# Editing a minibinder against a Streptomyces DUF4873 domain-containing protein

Target sequence: MGRYDGPAWVITDGRLYEVIAQLVSFTECKVLVTDPFDGQPMYGTEPRWIGSIDAKTAADAWSMSQADELVIRTHEGGEGRFTVTRGGDLASSELMIAGYGSPPFHDDTEPGPT

Starting binder sequence: SISLFDLLDFIKKNIDNTKEGYEKGFKKVFDFAFKNDDDVDSPEAQNEVADFIDKAELVIKRDQ

Co-folded model of the target and the binder:
């Protein structure tokens, strides 16, 4: 499981919003095919990620929640598309998000030589 | 401390089957995973999180 906590940008149709993002990534493991002879499964993996983003203002959060296409860019340079699962009610600057495809970050919660 | 499986079981039994219920559940699962990354390392735990997120997205978008 990976984790990102830091500044990021949300990119919509020509608009750019500065946010603080807290993201987690994990791997869904599922059986793709089972050998009909001995029942041995072949496993596949799929990356998943979810998060919380905090906009500068509740108005910014509302604007992002209304957009059709949302991309987040982390300071690592990764980009990922996402949908808003909670927020944009003008009472809070926080949005909960669910990502598509590969996470826009690498796990750097543990220090390593590489 | 509780495991992710214990948390998910608690959430499924105690949240309402509504958009608001799953919004709260989604946040609880995120907060747990973000704070307790070691407790979400097993393939079984990660698959359970994925299943919950899929369900939550379905319910939240259904009730918009």
């Amino acid at each position: 499981m990976g984790r990102y906590d830091g500044p990021a940008w949300v990119i919509t149709d020509g608009r750019l919003y500065e946010v603080i993002a807290q993201l987690v990534s994990f791997t869904e493991c599922k059986v793709l095919v089972t050998d009909p002879f001995d029942g041995q499964p072949m496993y596949g993996t799929e990356p998943r990620w979810i998060g919380s983003i905090d906009a500068k203002t509740a108005a910014d959060a509302w604007s992002m929640s209304q957009a059709d296409e949302l991309v987040i860019r982390t300071h690592e340079g990764g980009e990922g598309r996402f949908t808003v699962t909670r927020g944009g009610d003008l009472a809070s600057s926080e949005l909960m998000i669910a990502g598509y495809g590969s996470p826009p970050f690498h796990d750097d919660t543990e220090p390593g030589p590489t | 401390s509780i495991s992710l499986f214990d948390l998910l079981d608690f959430i499924k039994k105690n949240i309402d089957n509504t958009k608001e219920g799953y919004e709260k559940g989604f946040k609880k699962v995120f907060d747990f995973a973000f704070k307790n990354d070691d407790d979400v390392d097993s393939p079984e735990a990660q698959n359970e999180v994925a299943d919950f997120i899929d369900k939550a997205e379905l319910v939240i978008k259904r009730d918009q």

All structures and binding effects here are model predictions, so experiments might show something different.

## 1. E57V

Would you expect E57V to help this binder engage the target?

Yes, it is predicted to help, and the variant becomes the current lead. E57, in binder helix 4, rests against target A98, whereas valine only grazes target T85 and A98. The contacts don't explain the gain, though removing a charge beside nonpolar A98 may help.

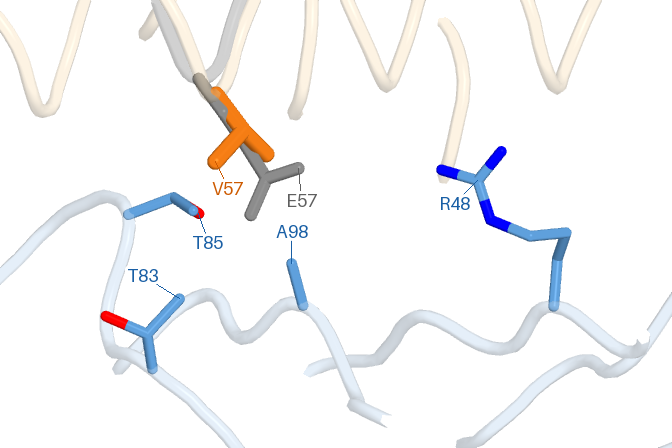
E57V near target R48, T83, T85 and A98, with the old side chain gray, the new one orange and target residues blue. Dashes in these pictures mark polar contacts in a single prediction; the text follows the consensus of the predictions, so the two can differ.

## 2. F34Q/D37Y

True or false: the F34Q/D37Y variant binds less tightly than the current lead?

True, predicted binding is far weaker, and the variant cannot be placed reliably. In the lead, binder F34 lies across target R3, D5, Q22, L23 and V24, while binder D37 forms a salt bridge with R3. Losing the ring, the charge or both could be responsible.

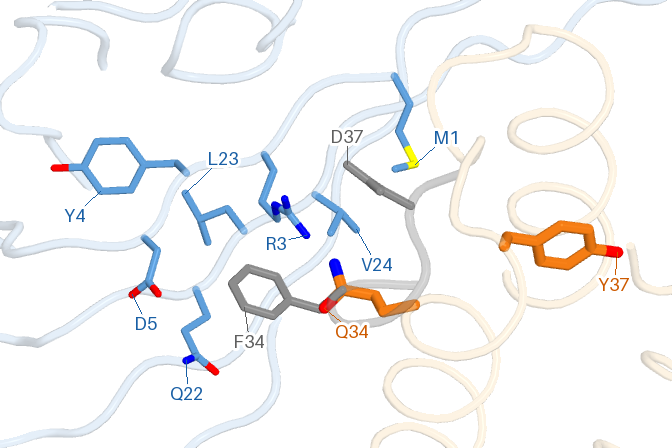
F34Q/D37Y laid onto the earlier design's pose, near target M1, R3, D5, Q22 and V24.

## 3. F30N

Following F30N, how does the binder compare with the current lead?

It is predicted to bind worse. F30, in binder helix 2, covers target Q22, V24, I50, G51, S52 and M96. Asparagine hydrogen-bonds to the G51 backbone but gives up Q22, V24 and S52, and binder K27 loses its salt bridge to target E94. A polar bond apparently cannot replace broad hydrophobic coverage.

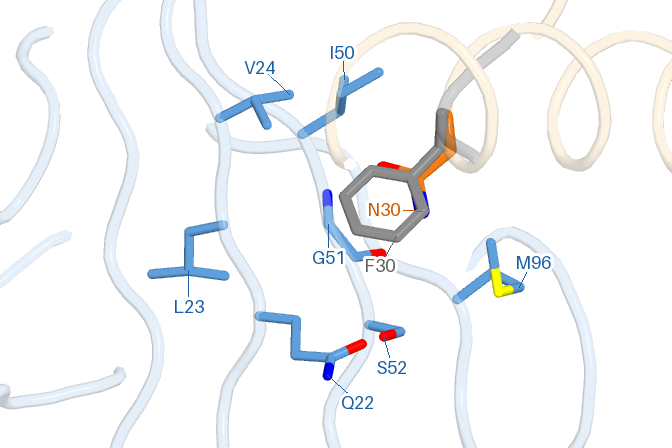
F30N among target Q22, V24, I50, G51, S52 and M96.

## 4. F34W/D37P/E48A

If we introduce F34W/D37P/E48A, should the binder improve?

Yes, improvement is expected, and all three edits carry forward. Binder W34 keeps an aromatic ring over target R3, D5, Q22 and V24, P37 gives up the salt bridge to R3, and position 48 has no lasting target contact either way. Binder A33 and I53 now reach target F26, and binder D41 hydrogen-bonds to the target M1 backbone. The fit may be snugger, but no single edit can take the credit.

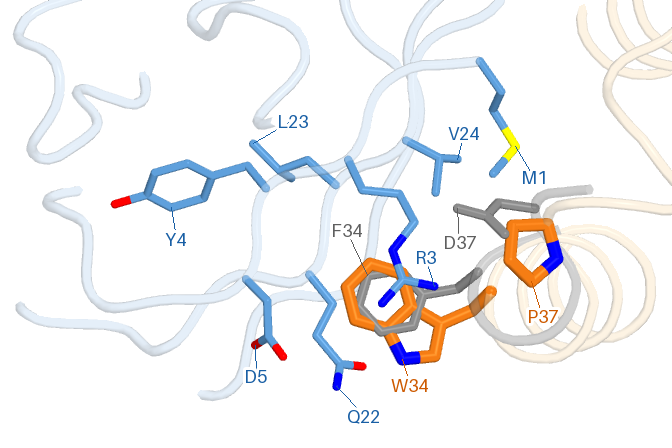
F34W/D37P beside target M1, R3, D5, Q22 and V24.

## 5. K61V

Would you expect K61V to help the binder engage the target?

No, it is predicted to hinder engagement. K61, in binder helix 4, lies against target T83 and hydrogen-bonds to both T83 and the V84 backbone. Valine's short, nonpolar side chain only brushes them, which probably explains the decline.

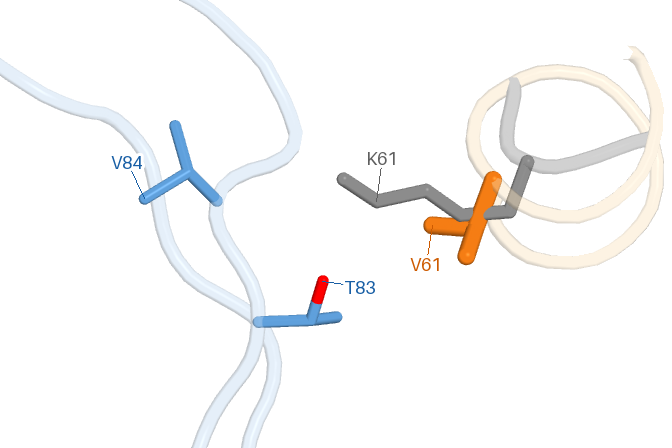
K61V next to target T83 and V84.

## 6. Q46I/N47F/K61Y

True or false: Q46I/N47F/K61Y loosens binding relative to the current lead?

True, the prediction is far worse, with no dependable bound arrangement. In the lead, binder Q46, N47 and K61 hydrogen-bond to the target backbone at T27, C29 and V84, respectively. Isoleucine and phenylalanine side chains cannot make such bonds, a plausible cause, although the edits aren't separated here.

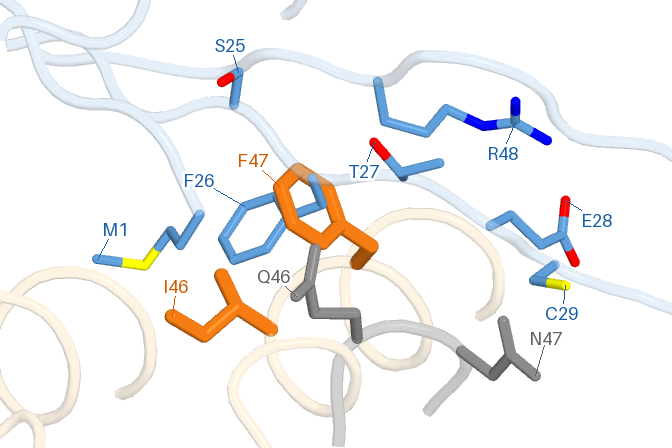
Q46I/N47F laid onto the earlier design's pose, near target F26, T27, E28 and C29.

## 7. F26Y/F30M

After F26Y/F30M, how does binding compare with the current lead's?

It is modelled as far worse, and the binder's placement becomes uncertain. Binder F26 normally nestles against target I50, T85, M96, I97 and A98, next to the patch under binder F30. Adding a hydroxyl to one ring and replacing the other with a flexible chain may disrupt this largely hydrophobic core.

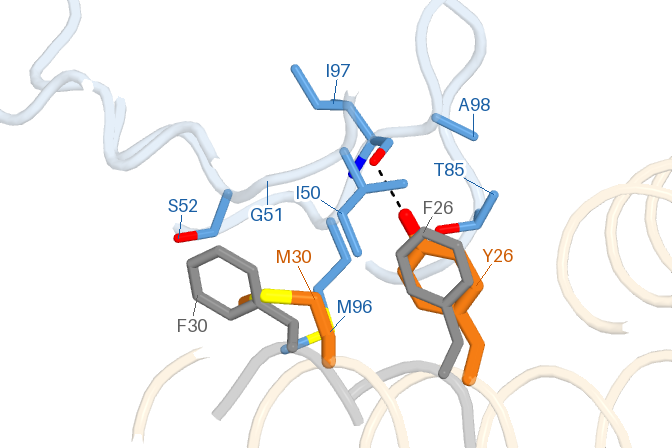
F26Y/F30M with target I50, G51, S52, T85, M96, I97 and A98.

## 8. P37E/K61Y

Should we expect P37E/K61Y to improve the binder?

No, expect no meaningful change, so the lead stays. Binder E37 restores a salt bridge to target R3, without evident net benefit. Binder Y61 keeps lysine's hydrogen bonds to target T83 and V84, suggesting that reach and a polar tip matter more there than charge.

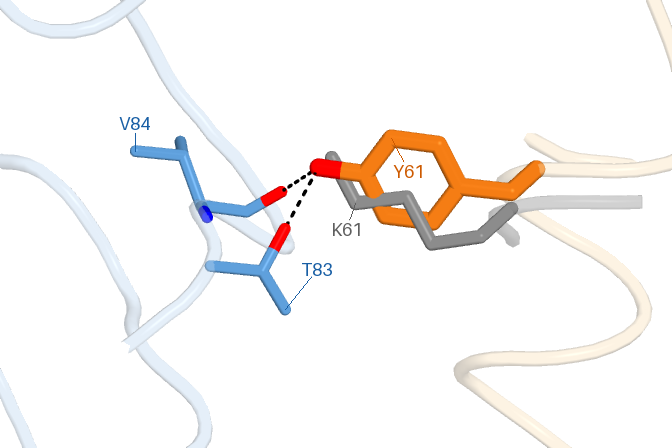
K61Y next to target T83 and V84.

## 9. E23D/F26L

Would E23D/F26L help the binder engage the target?

No, the pair is predicted to hinder it. Binder D23 gains a salt bridge to target R86, but binder L26 retains only target T85, losing I50, M96, I97 and A98. The lost packing probably outweighs the new charge pair.

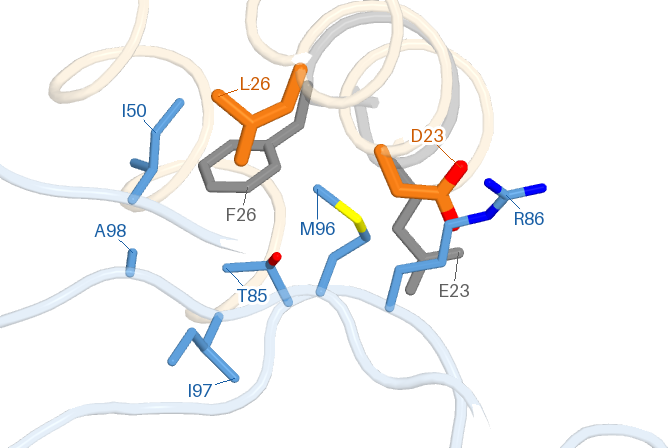
E23D/F26L near target I50, T85, R86, M96 and A98.

## 10. F26S/W34R/A50R

True or false: F26S/W34R/A50R binds less tightly than the current lead?

True, computed binding falls sharply, and no trustworthy complex emerges. The binder loses two aromatic side chains that cover the target's strands, while its small A50, against target E28, becomes bulky. Any of these could contribute.

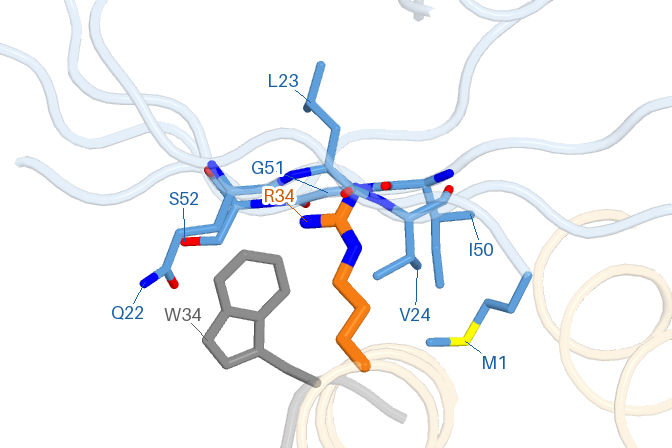
W34R laid onto the earlier design's pose, near target Q22, V24, I50 and S52.

## 11. F30A/A33K

Following F30A/A33K, how does the binder compare with the current lead?

It is predicted to bind far worse. Binder A30 scarcely reaches target I50, G51 and M96, and K33 loses alanine's contact with target F26. The binder shifts, and its W34 loses packing against target R3, D5 and Q22. As with F30N, the missing ring is a likely contributor.

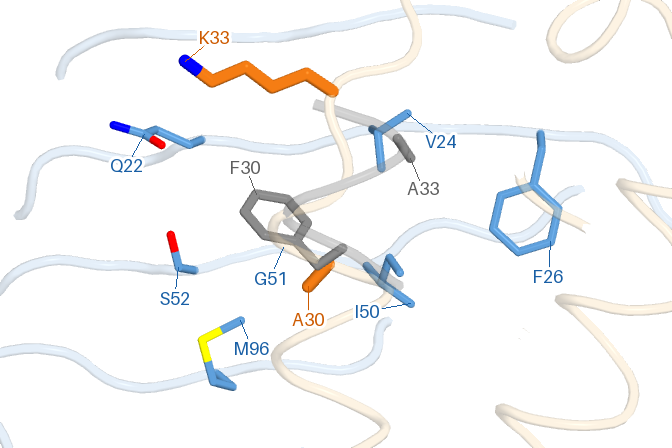
F30A/A33K among target V24, F26, I50, G51 and M96.

## 12. P37W/D41V/V49W

If we introduce P37W/D41V/V49W, should the binder improve?

No, expect a decline. Binder W37 meets target G2 and R3, and W49 extends beyond target F26 to M1 and I50. However, the hydrogen bonds from binder D41 to M1 and from the binder's W34 backbone to R3 disappear. The added bulk may disturb the fit.

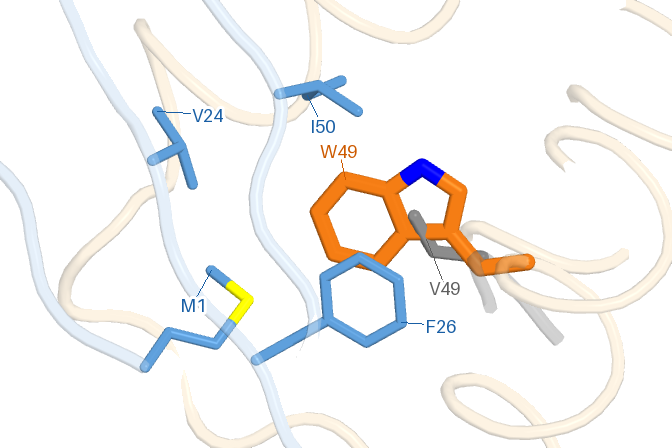
V49W beside target M1, V24, F26 and I50.

## 13. K24E/Q46E

Would you expect K24E/Q46E to aid engagement?

Yes, it is predicted to help, and both edits enter the current lead. Binder E46, like glutamine, touches target F26 and hydrogen-bonds to the T27 backbone. Binder K27, N47 and A50 gain contact with target R86, C29 and R48, respectively. Binder position 24 makes no persistent contact, but its charge reversal might suit the positive R86 from a distance.

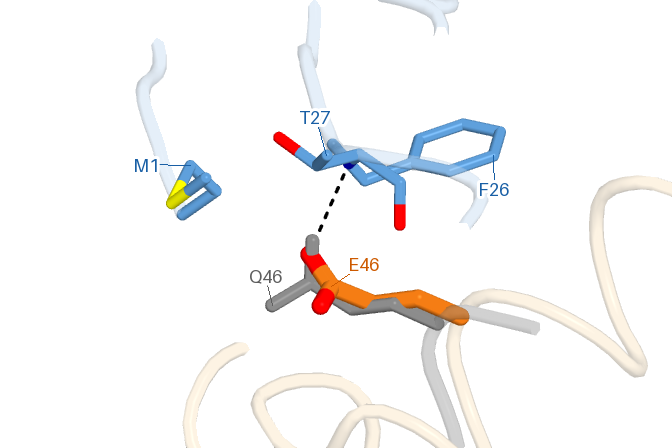
Q46E near target M1, F26 and T27.

## 14. E23Q/E46Q

True or false: E23Q/E46Q binds less tightly than the current lead?

False; predicted binding is roughly equal, and neither edit is kept. Binder Q23 stays against target R86 and adds a hydrogen bond to the T85 backbone, while binder Q46 preserves glutamate's contacts. Neither negative charge appears essential.

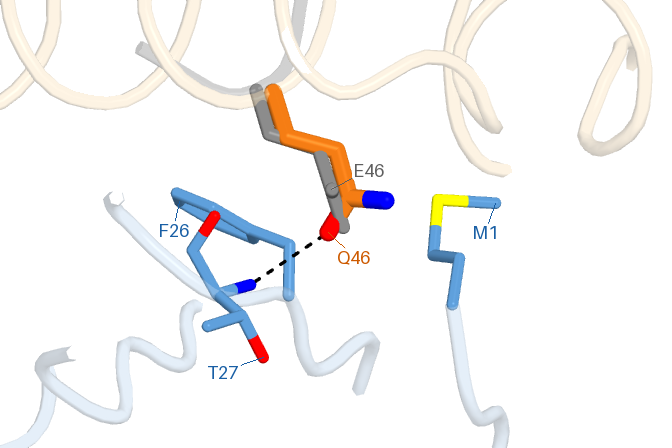
E46Q near target M1, F26 and T27.

## 15. V49F/I60V

With V49F/I60V, how does the binder compare with the current lead?

It is expected to bind worse. Binder F49 reaches target I50 as well as F26, and binder V60 still touches target T85. Binder E24 gains a salt bridge to target R86, but contacts with target Y4, C29 and R48 lapse. As with V49W, a large ring may displace other contacts, though shortening I60 could also matter.

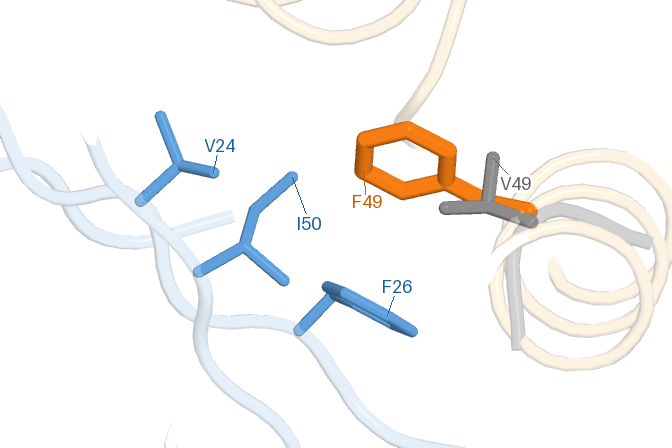
V49F beside target V24, F26 and I50.

## 16. E46Q

If we introduce E46Q alone, should the binder improve?

No, expect little difference, and the lead is unchanged. Either side chain meets target F26 and hydrogen-bonds to the T27 backbone. This points to K24E as the likelier source of variant 13's gain.

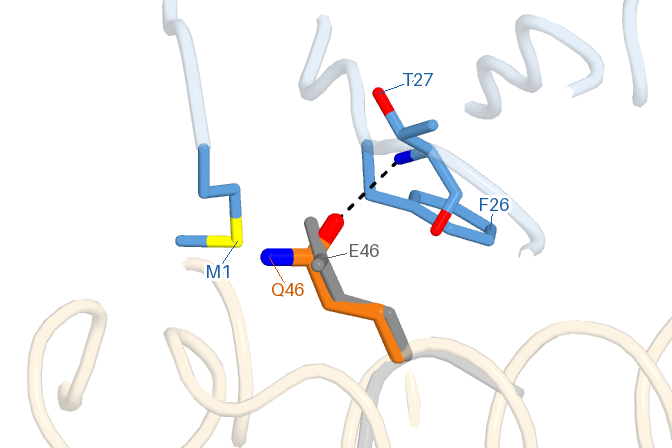
E46Q with target M1, F26 and T27.

## What does this target want from a binder?

The best design is variant 13, carrying K24E/F34W/D37P/Q46E/E48A/E57V. Its interface is confidently modelled, and its predicted binding is far better than the starting binder's.

Final sequence: SISLFDLLDFIKKNIDNTKEGYEEGFKKVFDFAWKNPDDVDSPEAENAVADFIDKAVLVIKRDQ

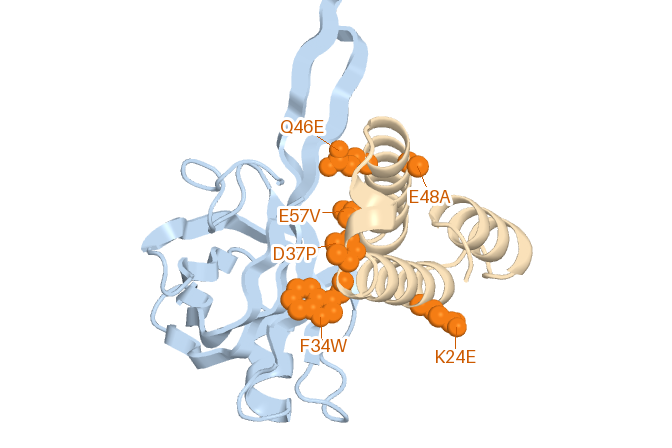
The final complex, with the target pale blue, the binder pale orange and side chains that differ from the start as orange spheres.

The predictions favor an aromatic face on binder helix 2: F26 and F30 over the strands around target I50 and M96, and tryptophan or phenylalanine at 34 over target R3, Q22 and V24. On binder helix 4, they favor side chains that hydrogen-bond to the target backbone: glutamate or glutamine at 46, asparagine at 47, and lysine or tyrosine at 61. Valine is preferred to glutamate at binder position 57, and glutamate probably to lysine at 24.

They argue against shrinking the aromatic residues or making them polar, and against stripping out those hydrogen bonds. Large rings at binder position 49 also look unfavorable, though they appear only alongside other edits. In these models, an added salt bridge or hydrogen bond does not make up for lost aromatic packing.